User: The target is carbonic anhydrase from Clostridium.

Target sequence: MTNVEGWEIRFSSDTSILRNISSERRNELKDGQNPYAVIVSCSDSRVTPTTIFNAGLGEIFDVRLAGNVVDDEALGSIEYAVEHLNTPLVVVMGHESCGAVTATYNEVIKGEKVTGNMESFVEKITPSINKEGTVDDAIHTNIDRVVQEISEDEAIKTLIQQGKIKVVGAYYNLDGVVNFNE

Starting nanobody, numbered sequentially along the chain: QVQLQESGGGLVQAGGSLRLSCAASGRTDSTLFYGWFRQAPGKEREFVAAVLSIVDVPYYADSVKGRFTISRDNAKNTVFLQMNSLKPEDTAVYYCAGSDPLGSPFSAANYDYWGKGTQVTVSS

Model: All structures and binding effects here are predictions from computer-built interfaces, not measurements.

User: What does L52G/P101I/G103D do to the nanobody?

Model: L52 in CDR2 grazes target L89. In CDR3, G103 grazes target Y36 and F53, while P101 has no steady partner. The mutant is expected to be a much weaker binder, with no reliable pose. Placing a charge beside aromatic rings may contribute.

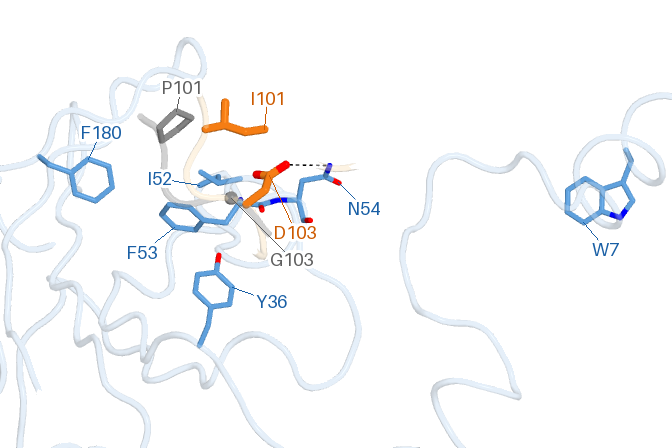
G103D and P101I near target Y36 and F53, with old side chains gray, new ones orange and target residues blue. These views use one predicted model apiece and draw its polar contacts as dashes; the text follows the consensus of the predictions, so the two can differ.

User: And V57E/Y59I/L102T?

Model: V57 rests on target P88, Y59 on target Y36, and L102 on target Y36 and F53. The modelled interface deteriorates sharply, leaving no dependable placement. Three hydrophobic contacts become more polar or smaller at once, which plausibly explains it.

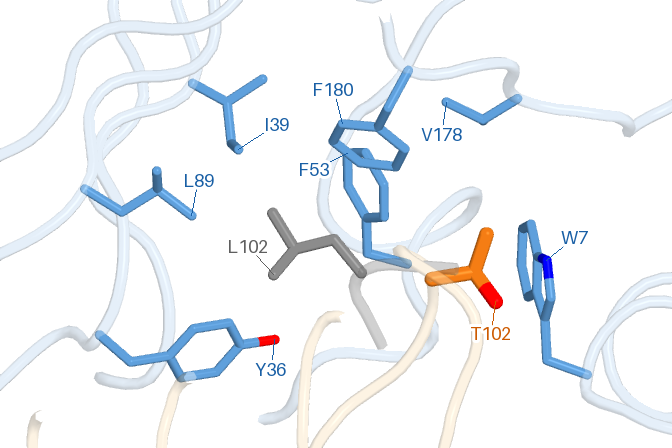
L102T, overlaid on the baseline pose, near target Y36, F53 and L89.

User: What about I54V/F106N/Y111A?

Model: None of these residues touches the target consistently. A much weaker binder is expected, and the pose is uncertain. The contacts do not explain this; the aromatics might support CDR3's shape.

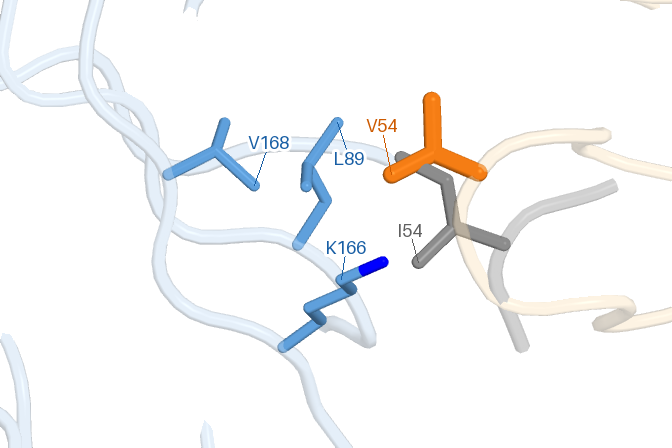
I54V beside target L89, K166 and V168.

User: How does Y59I/S104D/N110M fare?

Model: Y59 lies against target Y36 and S104 against target E59, while N110 has no regular contact. The modelled interface deteriorates badly and no clear pose emerges. Aspartate could repel target E59, though the mutations are not separated.

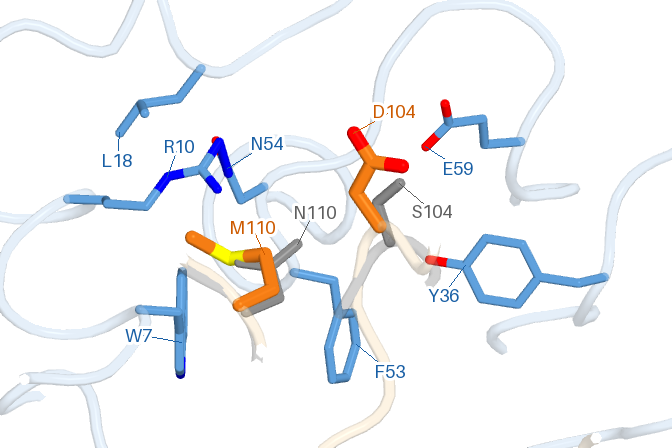
S104D and N110M, overlaid on the baseline pose, near target R10, N54 and E59.

User: What happens with V55T/S104P/P105T?

Model: V55 brushes target K166, S104 meets target E59, and P105 sits on target Y36. This is expected to be a far weaker binder, without a trustworthy pose. Moving a proline may distort CDR3.

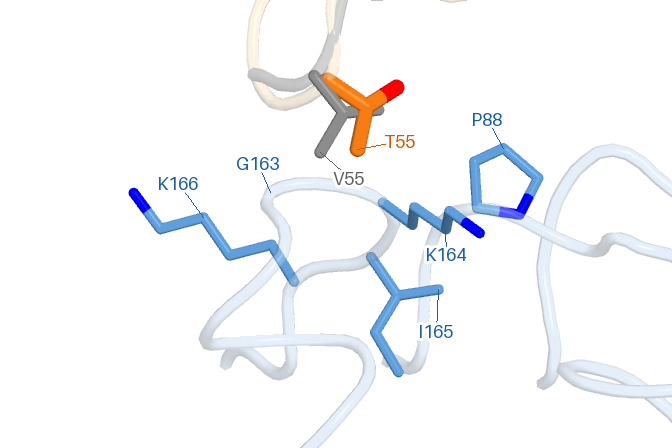
V55T, overlaid on the baseline pose, near target K164, I165 and K166.

User: And D100W/P105V?

Model: D100 has no steady partner, and P105 leans on target Y36. The modelled interface deteriorates greatly, with no convincing placement. Added bulk or the loss of proline's rigidity could be responsible.

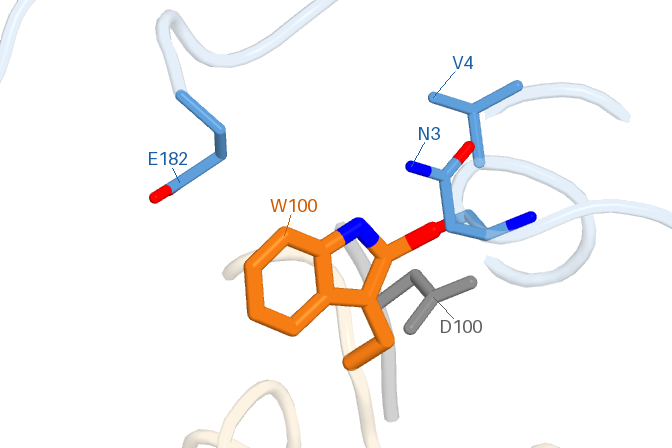
D100W near target N3, V4 and E182.

User: What does V57F/G103L/S107Y do?

Model: V57 contacts target P88, G103 skims target Y36 and F53, and S107 has no stable contact. The mutant is expected to be a stronger binder and becomes the baseline. In a shifted pose, F57 stays on P88 and L103 packs against F53. Y107 touches target R19, N20 and E59, hydrogen bonding to E59 and the N20 backbone. Binder L102 also gains a backbone hydrogen bond to Y36. The larger side chains probably fill unused space, though none can be credited alone.

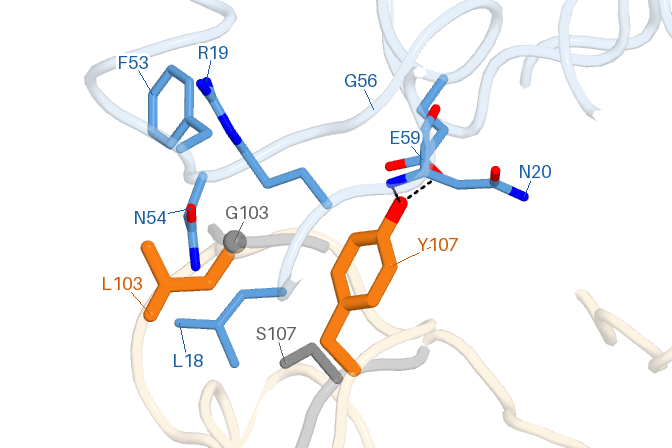
S107Y and G103L near target R19, N20, F53 and E59.

User: What about F57Y/F106W?

Model: In the baseline, F57 rests on target P88 and F106 on target E59. The modelled interface deteriorates. Both contacts persist and W106 adds target Y36, but hydrogen bonds from binder L102 to Y36 and binder N110 to target N54 disappear. The extra bulk may nudge CDR3 out of position.

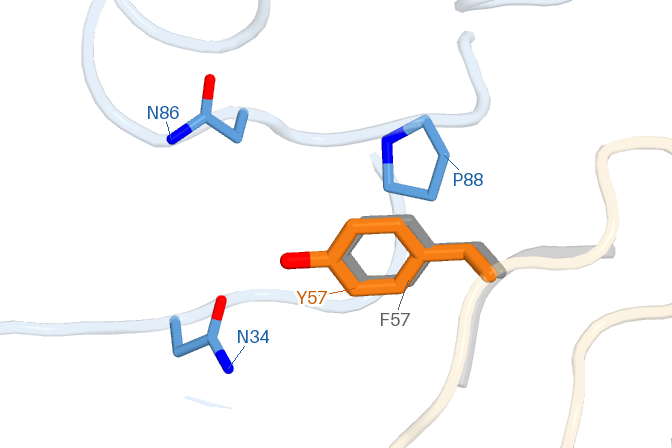
F57Y beside target N34, N86 and P88.

User: And I54L/A108P/A109E?

Model: I54 lies against target K166, and neither alanine has a steady contact. The modelled interface improves, making this the baseline. E109 forms a salt bridge with target R19, while L54 only grazes the target and P108 has no regular partner. Binder Y107 loses its bond to target N20. The charge pair is a plausible cause, and proline may stiffen the loop.

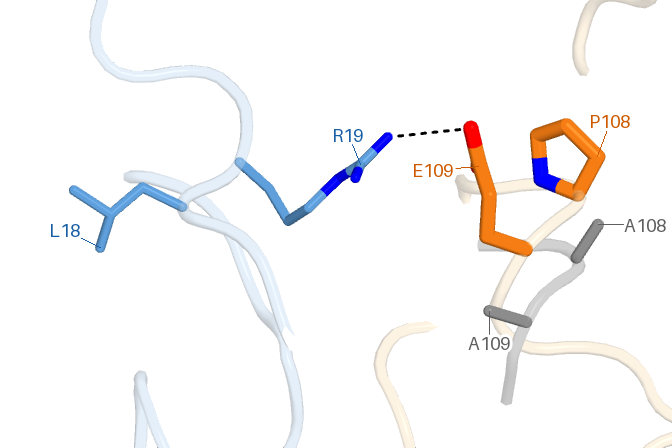
A109E and A108P near target L18 and R19.

User: How does P101N/L103W fare?

Model: P101 now touches target W7, and L103 touches target W7 and F53. A stronger binder is expected, so both mutations join the baseline. N101 meets target F180, and W103 spans target R10, I52, F53 and V178, although binder L102 leaves target F53 and V91. The broad indole seems suited to this largely hydrophobic patch, but its contribution is not isolated.

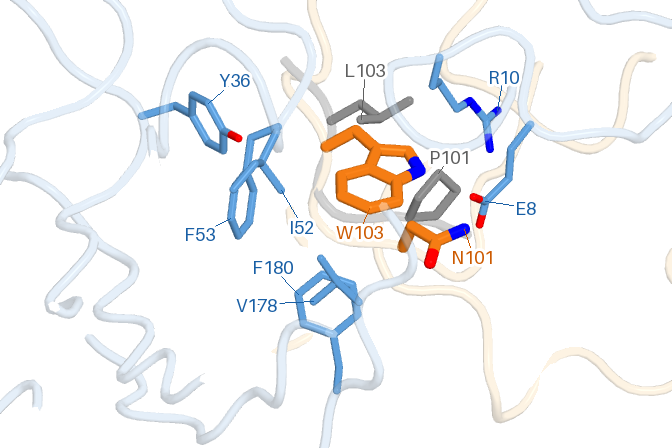
L103W and P101N near target R10, I52, F53, V178 and F180.

User: What happens with V55K/S104T/Y107D?

Model: V55 contacts target K164 and I165. S104 hydrogen bonds to target Y36, F53 and E59, and Y107 lies on target R19 and A55 while bonding to E59. The modelled interface deteriorates severely, with no reliable pose. Lysine near K164 and aspartate near E59 would pair like charges, and threonine may crowd serine's site.

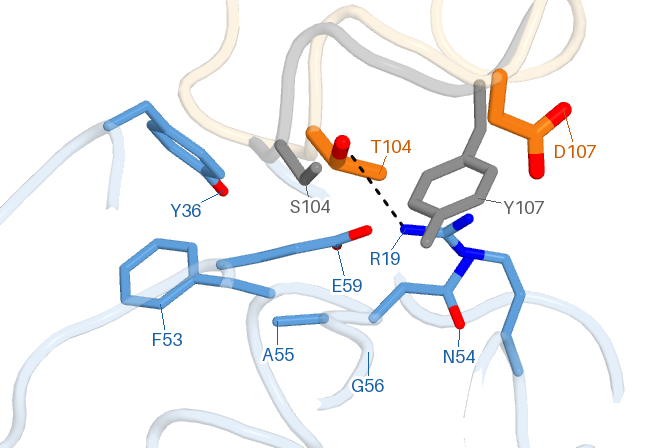
S104T and Y107D near target R19, Y36, F53 and E59.

User: And Y59W/W103F?

Model: Y59 packs against target Y36 and P88 and hydrogen bonds to the Y36 backbone. W103 covers target R10, I52, F53 and V178. The modelled interface is about as good as before, and the baseline stays. W59 keeps the packing without the bond, and F103 retains only F53. Binder L102 regains target F53 and V91, perhaps compensating.

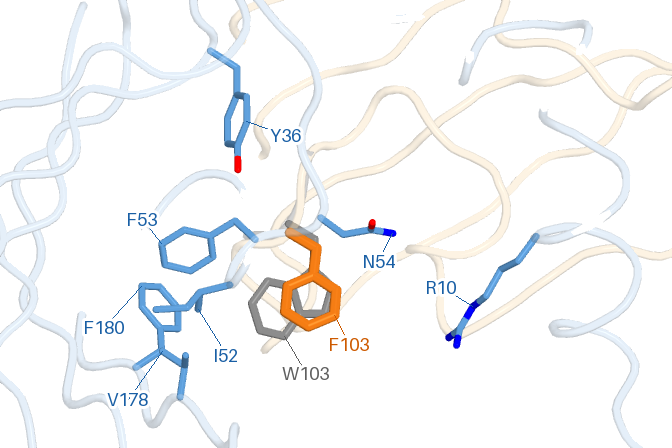
W103F near target R10, I52, F53 and V178.

User: What does F57V/W103G/E109A do?

Model: It restores three starting residues where F57 meets target P88, W103 covers the patch around target F53, and E109 pairs with target R19. The mutant is expected to be a much weaker binder. The pose shifts and V57 still reaches P88, but G103 and A109 scarcely touch the target. Losing the indole and salt bridge together probably matters.

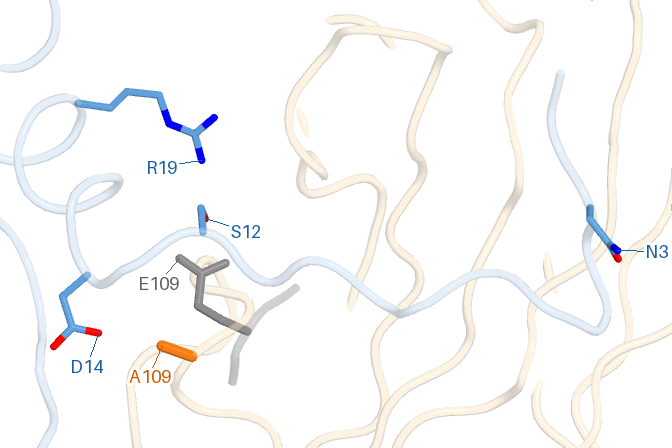
E109A near target S12, D14 and R19.

User: What about Y59R/N101L/N110S?

Model: Y59 engages target Y36 and P88, N101 touches target F180, and N110 hydrogen bonds to target R10 and N54. The modelled interface deteriorates sharply. In a shifted pose, R59 keeps Y36 and bonds to the backbone of target N34 and P35, but L101 has no steady partner and S110 only brushes N54. Binder L102 also loses its bond to Y36. Arginine's new bonds apparently cannot offset these losses.

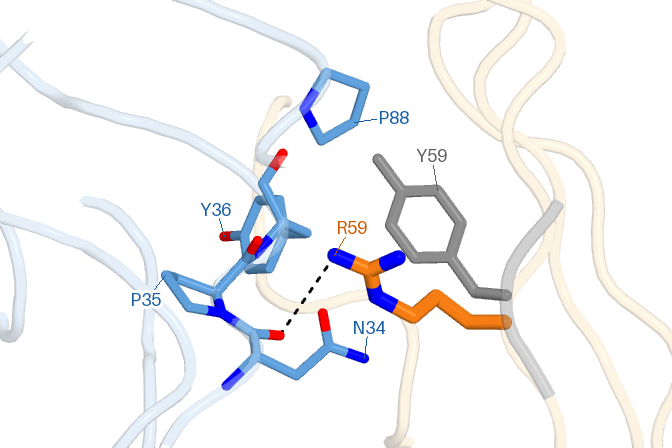
Y59R beside target N34, P35, Y36 and P88.

User: And F57K/W103G/P108A?

Model: F57 sits on target P88, W103 fills the site around target F53, and P108 has no consistent contact. A weaker binder is expected. The pose moves, with K57 keeping P88 and bonding to the backbone of target N86. G103 merely grazes target Y36 and F53, and binder D62 approaches the like-charged target E28. The lost indole packing is a likely contributor.

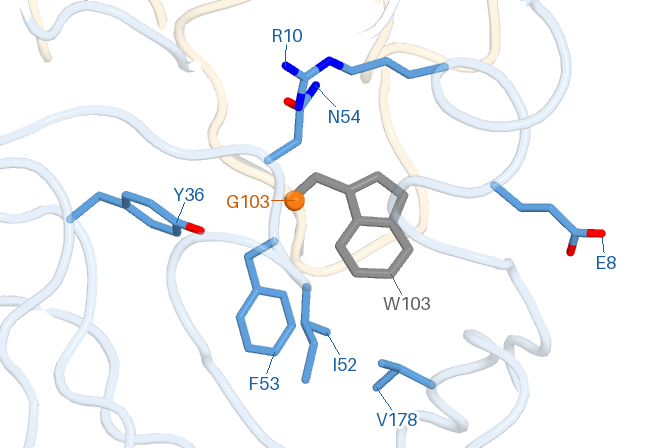
W103G near target R10, I52, F53 and V178.

User: How does F57N/E109A fare?

Model: F57 contacts target P88, while E109 pairs with target R19 and bonds through its backbone to target R10. The modelled interface deteriorates. N57 still meets P88, but binder L52 loses it, and A109 only skims R10. The missing salt bridge is a reasonable explanation, although losing the ring may also count.

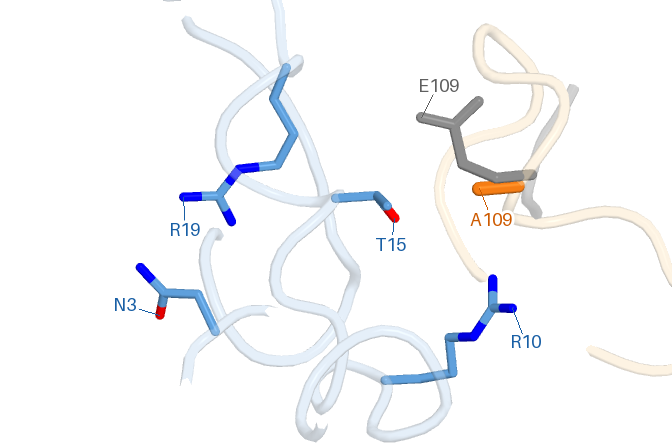
E109A near target R10, T15 and R19.

User: Which design is best overall?

Model: The baseline carrying I54L/V57F/P101N/G103W/S107Y/A108P/A109E is expected to be a much stronger binder than the starting nanobody.

Final sequence: QVQLQESGGGLVQAGGSLRLSCAASGRTDSTLFYGWFRQAPGKEREFVAAVLSLVDFPYYADSVKGRFTISRDNAKNTVFLQMNSLKPEDTAVYYCAGSDNLWSPFYPENYDYWGKGTQVTVSS

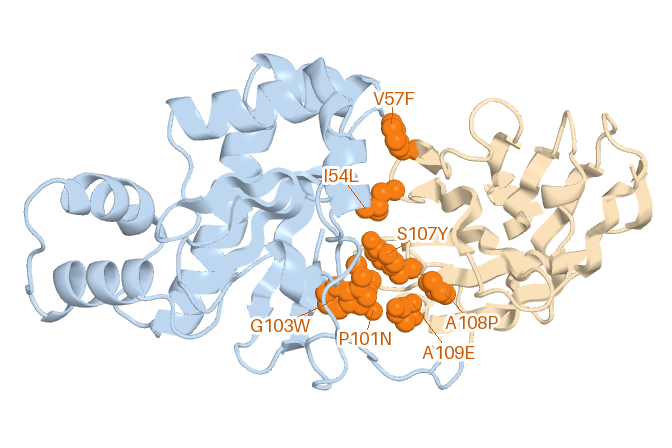
The final complex, with the target pale blue, the binder pale orange and side chains that differ from the start as orange spheres.

User: What does this target want from a binder?

Model: The predictions favor hydrophobic packing bordered by matched polar contacts, mostly from CDR3. Binder position 103 suits a large aromatic against target F53, with tryptophan reaching furthest and phenylalanine tolerated alongside Y59W. Target Y36 is surrounded by binder F33, Y59, L102, S104, P105 and F106, while binder L52, F57 and Y59 cover target P88.

On the polar side, the predictions favor a small S104 and a hydrogen-bonding Y107 at target E59, and an acidic E109 opposite target R19. Binder N110 bonds to target R10 and N54, and binder D112 forms a salt bridge with R10.

They argue against acids near target E59, lysine near target K164, glycine at binder 103, and replacing binder P105. Every mutant combines several mutations, so these single-position preferences remain inferences.